# Side-chain edits in a minibinder against a DNA polymerase V subunit

The target is the autoproteolytic subunit of DNA polymerase V from Gammaproteobacteria, part of an error-prone enzyme that copies past DNA damage.

Target sequence: MKLLTPDPSPAEVTIPLFLHRACCGFPSPASDYLEGKLDLNPHCAPHPAATFYLRAEGESMTGVGIFPGDLLVVDKSLIPRHSDVVIALLDGGFMVKTLQLKPRLRLRLLPANPAFAPIDPCMSLSLELFGVVTHVIGNPRQRDGHSAR

Starting minibinder, 94 residues: MSEEERQEVKKKAKILFNQHIKAYDAVDTEEDLNEQREEARDFLRDIKSEVPELSKEEVREVIKAAHEQSLPITPKSKEMKKAMLELLDEVYDQ

Here is the predicted structure of the unmutated complex.
């Protein structure tokens, strides 16, 4: 398991954030086109003491844009809500699933891939919710053009 | 509701109360601590409205059980247990 934590004293790294969306060529970096600067550490981890990083494994969540090898940003200070993507610790193993809480607190862990079955944490299973996935960081070069199923 | 259904709902509520305790333990500013208390209040309201069959006393025991299983037991986790028990009184005595 690759559980990572944010650097407690990270160097500030700001990189230009452009006004134009990704469908156009570069605006000038020194021009009026810049919206500002962005440091991904505070952007992705506003509660760094409560934040962890995990690598996604497997294909159960491809329907929500989470692919094998993607970096997941997980915030333990967030209260999981119905339909959140969560990290669960089930019988000592981490997994990423969609949280179902409705109706009537019926808690189920749902995949985002029809090839996988929902998980109902019955009385015989140990389940802990570890945190809420707030960001997914993927690398398109690691995606070999395989379409999501 | 059958007794089996009742026990399942309690187990699932315990998991969520445990997360409330952990979320409170994970933040430090008074603004964030207050937000965590309000999230717990809303969760208690959801339980009362969605599962009215659970008595206040049953929910109290679930909160206590969630705290006992929230290792490590810290001063902040005790604070949150106390806050949730006070919120339980506020929500259910309305």

The site spans a target loop from Lys76 to Arg81, a stretch from Leu101 to Leu107, and a loop and strand running from Asp120 to Phe130. All structures and outcomes here come from computation, and none has been checked by experiment.

Each step edits the reference, meaning the best design so far, and compares the variant with it. An edit is carried forward only if it improves on the reference.

## Step 1: K12R

Binder Lys12, in helix 1, lies against target Arg106 and Leu107, hydrogen-bonds to the Leu107 backbone and forms a salt bridge with Asp120. Is K12R tolerated without loss of affinity?

Prediction: Yes, with modelled affinity about unchanged. Arg12 still touches target Arg106 and Leu107, but loses the hydrogen bond and salt bridge and brings its positive charge close to Arg106. The contacts do not explain why this costs so little. The reference keeps Lys12.

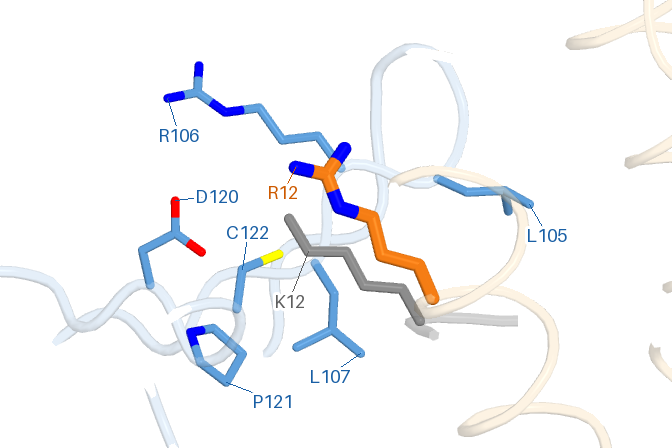
K12R near target Arg106, Leu107 and Asp120, with the old side chain in gray, the new one in orange and target residues in blue. Dashes in these pictures mark polar contacts in a single prediction; a bond that most other predictions lack is treated as absent in the text.

## Step 2: Q36K

Binder Gln36, in helix 2, hydrogen-bonds to the backbone of target Ser77. Does Q36K cost us anything in binding?

Prediction: No, it gains binding in the model. Lys36 keeps that bond, while binder Lys12 now meets target Pro121 and binder Ile47 meets target Leu105. A longer, charged side chain may suit the backbone oxygen better. Q36K enters the reference.

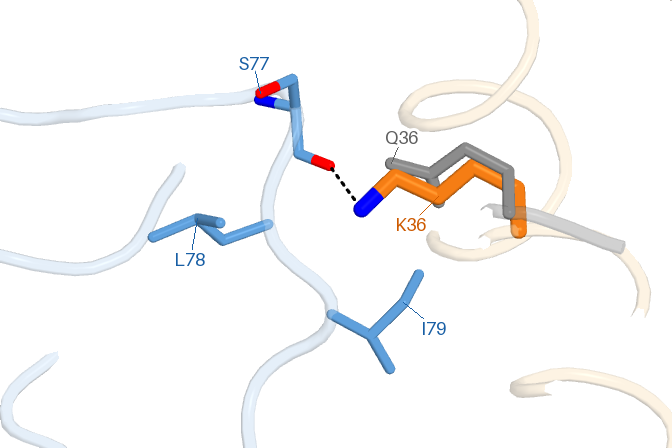
Q36K beside target Ser77, Leu78 and Ile79.

## Step 3: A23R

Binder Ala23, in helix 1, rests against target Ser77. How does the A23R variant stack up against the reference on binding?

Prediction: Behind it. Arg23 spreads along target residues 76 to 79 and hydrogen-bonds to the backbones of Lys76, Leu78 and Leu129. However, binder Lys12 loses target Arg106 and Pro121, and binder Ile15 loses target Leu129. Accommodating arginine may disturb the rest of the helix.

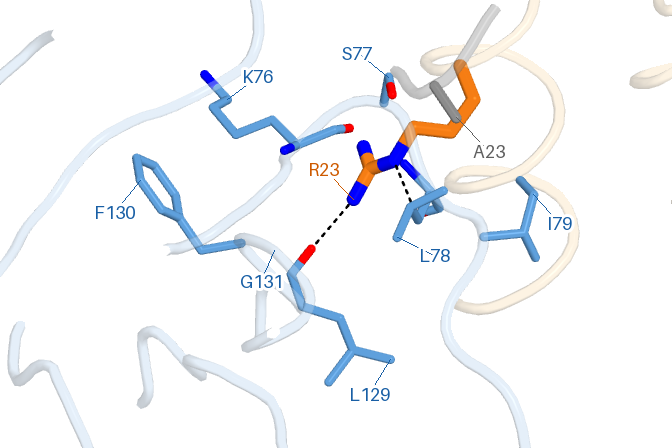
A23R with target Lys76 to Ile79 and Leu129.

## Step 4: V27Q

Binder Val27, in a loop, only grazes target Ser77. Claim: the V27Q variant and the reference bind about equally. True or false?

Prediction: False; the variant is expected to bind worse. Gln27 is just as peripheral. Binder Val9 gains contact with target Leu105, but the contacts gained in step 2 disappear, suggesting an indirect effect.

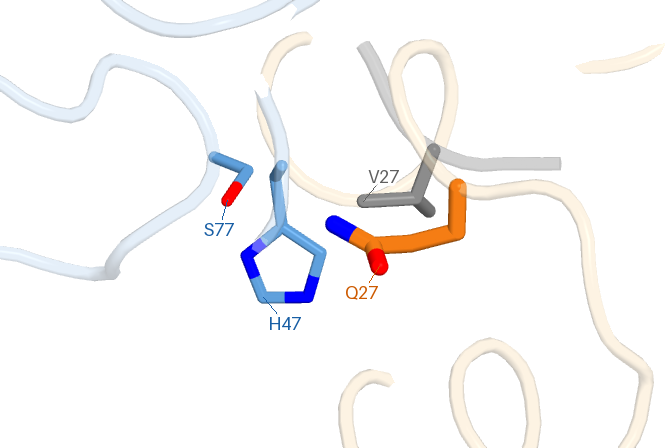
V27Q with target His47 and Ser77.

## Step 5: V27F

Binder Val27, still at the fringe of target Ser77, now becomes aromatic. Is V27F tolerated without loss of affinity?

Prediction: No, computed affinity falls. Phe27 settles against target His47 and Ser77, but binder Ala26 loses Ser77 and binder Lys12 loses target Pro121. The ring may gain its contacts by displacing its neighbours.

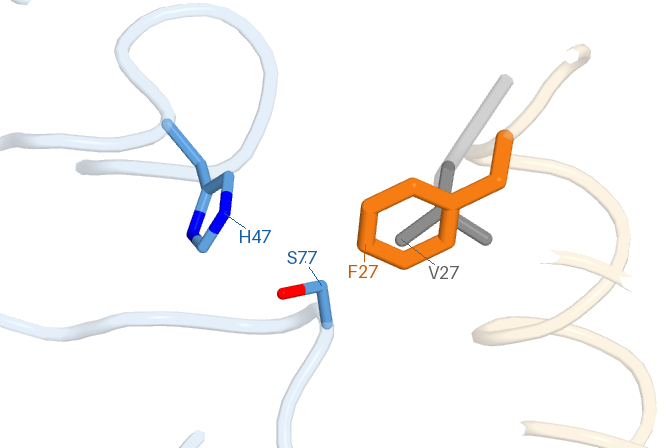
V27F with target His47 and Ser77.

## Step 6: A23G

Glycine removes the methyl group that binder Ala23 sets against target Ser77. Does A23G cost us anything in binding?

Prediction: Yes, modelled binding weakens. Gly23 makes only faint contact with target Ser77 and Ile79, and glycine tends to destabilize helices. With arginine also worse, this position seems to suit a small, helix-forming side chain.

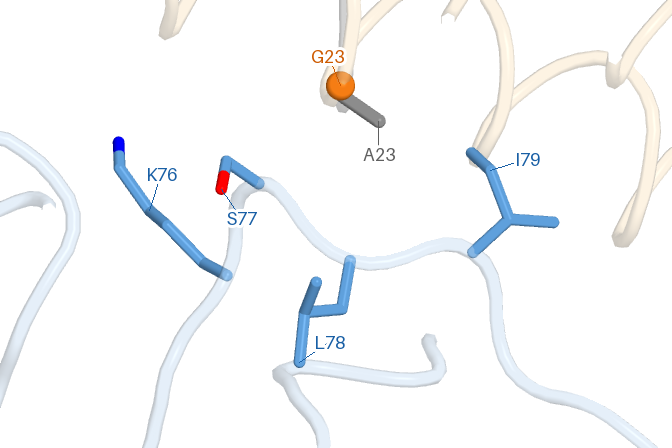
A23G beside target Lys76 to Ile79.

## Step 7: V27S

Binder Val27, which scarcely reaches target Ser77, becomes small and polar. How does the V27S variant compare with the reference on binding?

Prediction: It falls behind. Ser27 remains marginal, and binder Lys36 gains contact with target Ile79, so the contacts offer no clear cause. Since glutamine, phenylalanine and serine all trail valine, it may help shape the binder's own loop.

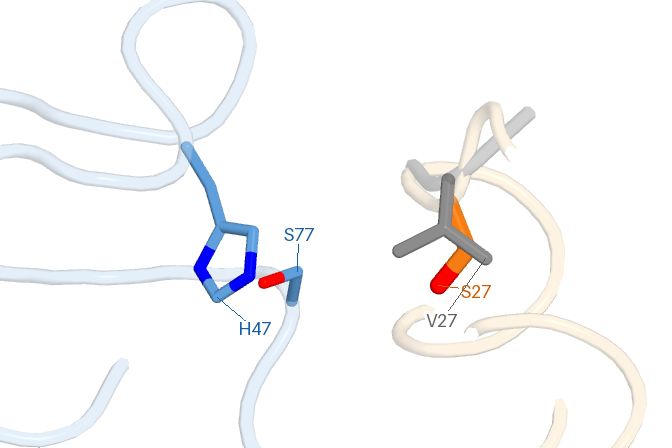
V27S with target His47 and Ser77.

## Step 8: K36N

Binder Lys36 reaches from helix 2 to hydrogen-bond with the backbone of target Ser77. Claim: the K36N variant and the reference bind about equally. True or false?

Prediction: False; the variant is expected to bind far worse. It cannot be placed reliably on the target, so its contacts are unknown. Glutamine and lysine both reach the backbone, and asparagine may be too short.

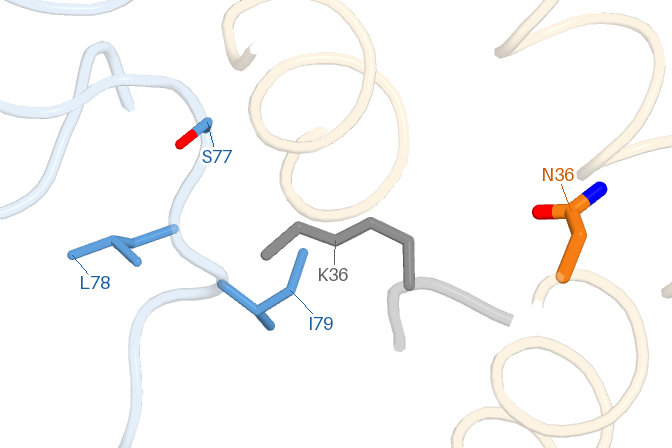
K36N, with the variant laid onto the reference's pose, near target Ser77, Leu78 and Ile79.

## Step 9: E68P

Binder Glu68 sits in a loop and has no consistent contact with the target. Is E68P tolerated without loss of affinity?

Prediction: Yes, and computed affinity even improves greatly. Pro68 only brushes target Glu128, but the backbones of binder Gln69 and Ser70 now hydrogen-bond to that glutamate. Binder Lys22 also bonds to the backbone of target Leu129. Proline restricts backbone motion and probably holds the loop in a suitable shape. E68P joins Q36K in the reference.

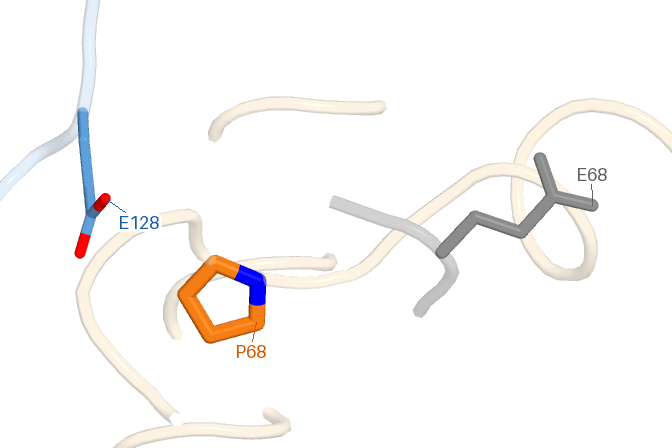
E68P near target Glu128, with the old binder laid onto the new pose.

## Step 10: E50D

Binder Glu50, in helix 2, hydrogen-bonds through its backbone to target Arg104. Does E50D cost us anything in binding?

Prediction: Yes, some modelled binding is lost. Asp50 hardly meets Arg104, and binder Ile47 parts from target Leu105. The charge is unchanged, so aspartate's shorter reach or weaker preference for helices may be responsible.

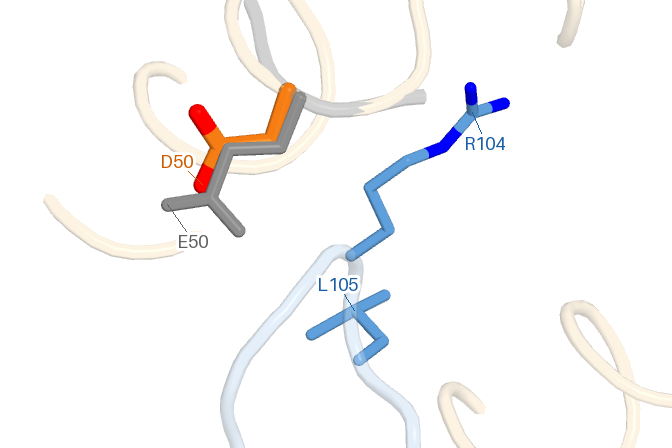
E50D beside target Arg104 and Leu105.

## Step 11: Q19A

Binder Gln19, in helix 1, touches target Pro80 and hydrogen-bonds to the backbones of Lys76 and Leu78. How does the Q19A variant stack up against the reference on binding?

Prediction: Ahead of it. Ala19 keeps only the Pro80 contact. Binder Lys22 trades its bond to target Leu129 for contact with Phe130, and binder Glu39 gains a salt bridge to target Arg81. Glutamine's hydrogen bonds may not have repaid the cost of fitting a larger, polar group here. Q19A is carried forward.

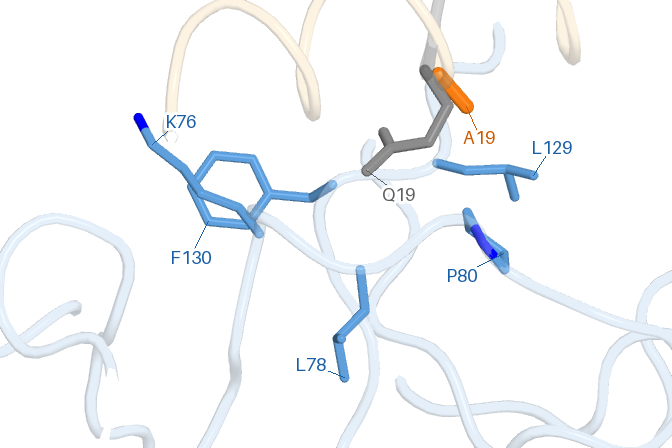
Q19A with target Lys76, Leu78, Pro80, Leu129 and Phe130.

## Step 12: E39F

Binder Glu39, in helix 2, leans on target Ile79 and pairs with the charge of Arg81. Claim: the E39F variant and the reference bind about equally. True or false?

Prediction: True, about equally in the model. Phe39 keeps the Ile79 contact without the salt bridge, so hydrophobic packing may offset the lost charge pair. The reference keeps Glu39.

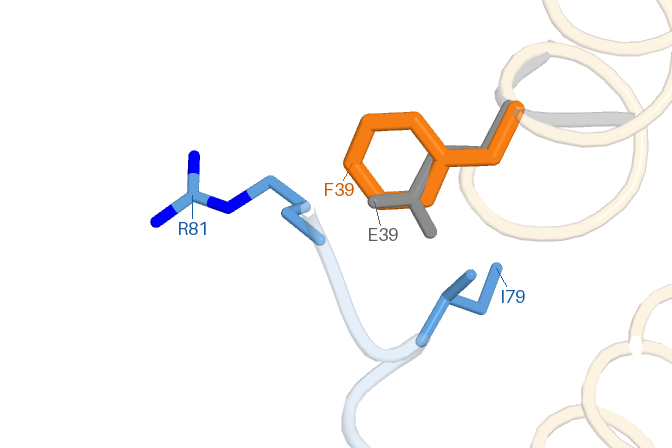
E39F beside target Ile79 and Arg81.

## Step 13: D46Q

Binder Asp46, in helix 2, makes no lasting contact with the target. Is D46Q tolerated without loss of affinity?

Prediction: Yes, and expected affinity rises. Gln46 only skims target Leu105, but binder Glu50 gains contact with target Pro103 and a hydrogen bond to the Arg104 backbone. Binder Lys12 shifts from target Arg106 to Leu105, while some packing by binder Ile15 and Val51 is lost. Neutral glutamine suits helices better than aspartate and may help this one settle beside a hydrophobic patch. D46Q enters the reference.

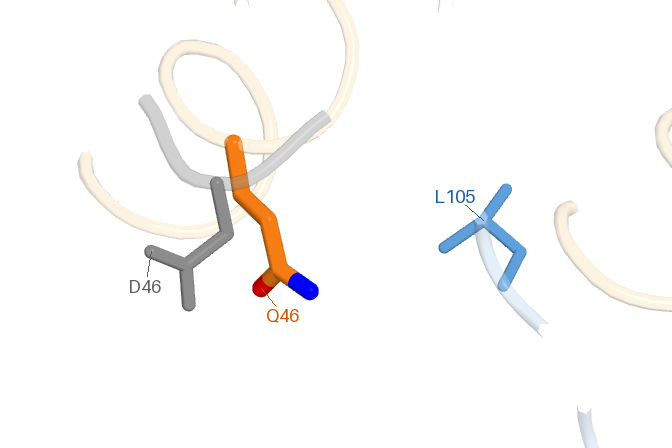
D46Q near target Leu105.

## Step 14: S70N

Binder Ser70, in a loop, touches target Phe130 and hydrogen-bonds to Glu128 through both backbone and side chain. Does S70N cost us anything in binding?

Prediction: Yes, computed binding drops. Asn70 loses these interactions and merely brushes target Leu89. Serine's short hydroxyl side chain probably fits Glu128 in a way the larger amide cannot.

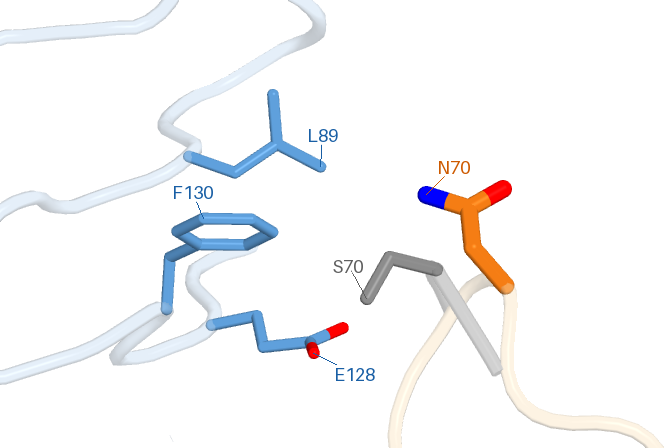
S70N with target Leu89, Glu128 and Phe130.

## Step 15: L16K

Binder Leu16, in helix 1, nestles against target Leu101 and Leu107. Where does the L16K variant stand against the reference on binding?

Prediction: Behind it. Lys16 touches the same leucines, but probably pays a penalty for placing a charge among hydrophobic groups. Binder Lys22 also comes close to the like charge of target Lys76.

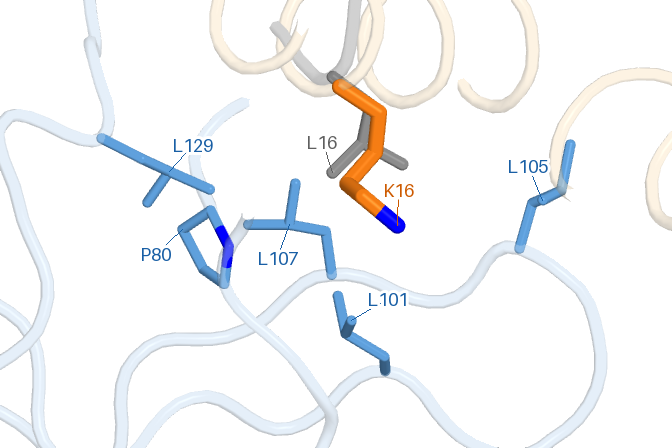
L16K among target Leu101, Leu105, Leu107 and Leu129.

## Step 16: F43Q

Binder Phe43, in helix 2, lies against target Leu105. Claim: the F43Q variant and the reference bind about equally. True or false?

Prediction: False; the variant is expected to bind worse. Gln43 scarcely reaches Leu105, and binder Leu16 loses target Leu107. Binder Gln46 now rests on target Leu105, but apparently cannot replace the ring's hydrophobic surface.

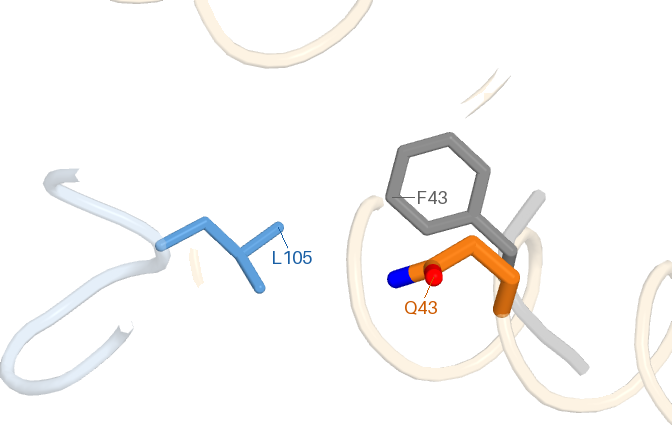
F43Q beside target Leu105.

## The resulting design

The best design in the series is Q19A/Q36K/D46Q/E68P. It is predicted to bind far better than the starting design, and its interface is modelled with confidence.

Final sequence: MSEEERQEVKKKAKILFNAHIKAYDAVDTEEDLNEKREEARDFLRQIKSEVPELSKEEVREVIKAAHPQSLPITPKSKEMKKAMLELLDEVYDQ

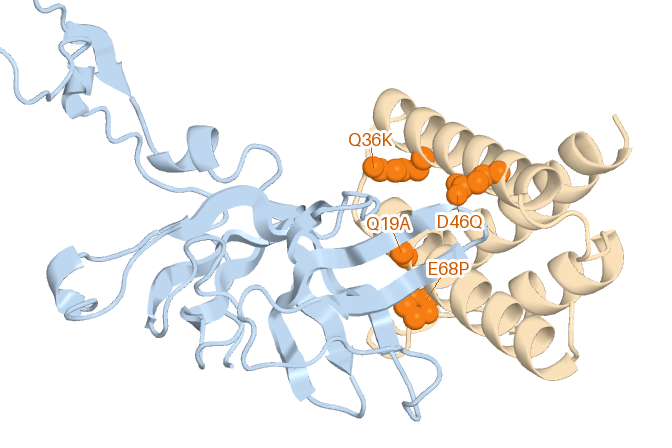
The whole complex, with the target in pale blue, the binder in pale orange and the Q19A/Q36K/D46Q/E68P side chains as orange spheres.

## What this target wants from a binder

The predictions favor hydrophobic side chains over the target's leucines: binder Leu16 on target Leu101 and Leu107, and binder Phe43 on target Leu105. Binder Ile15, never edited here, covers target Leu127 and Leu129.

Along the target loop from Lys76 to Arg81, they favor small alanines at binder positions 19 and 23 and a long hydrogen-bond donor at 36, preferably lysine. For target Glu128, they favor a binder loop with proline at 68 and serine at 70, while binder Lys22 supplies a salt bridge. Near target Arg104 and Leu105, they favor glutamate at binder position 50 and glutamine at 46. Binder position 12 accepts lysine or arginine, and 39 accepts glutamate or phenylalanine.

In the binder, the predictions argue against lysine at 16, arginine or glycine at 23, glutamine at 43, aspartate at 46 or 50, asparagine at 70 and especially asparagine at 36. They also favor keeping binder Val27, despite its slight contact with the target. Extra contacts alone are a poor guide, since an edit can matter most through its apparent effect on neighbouring residues.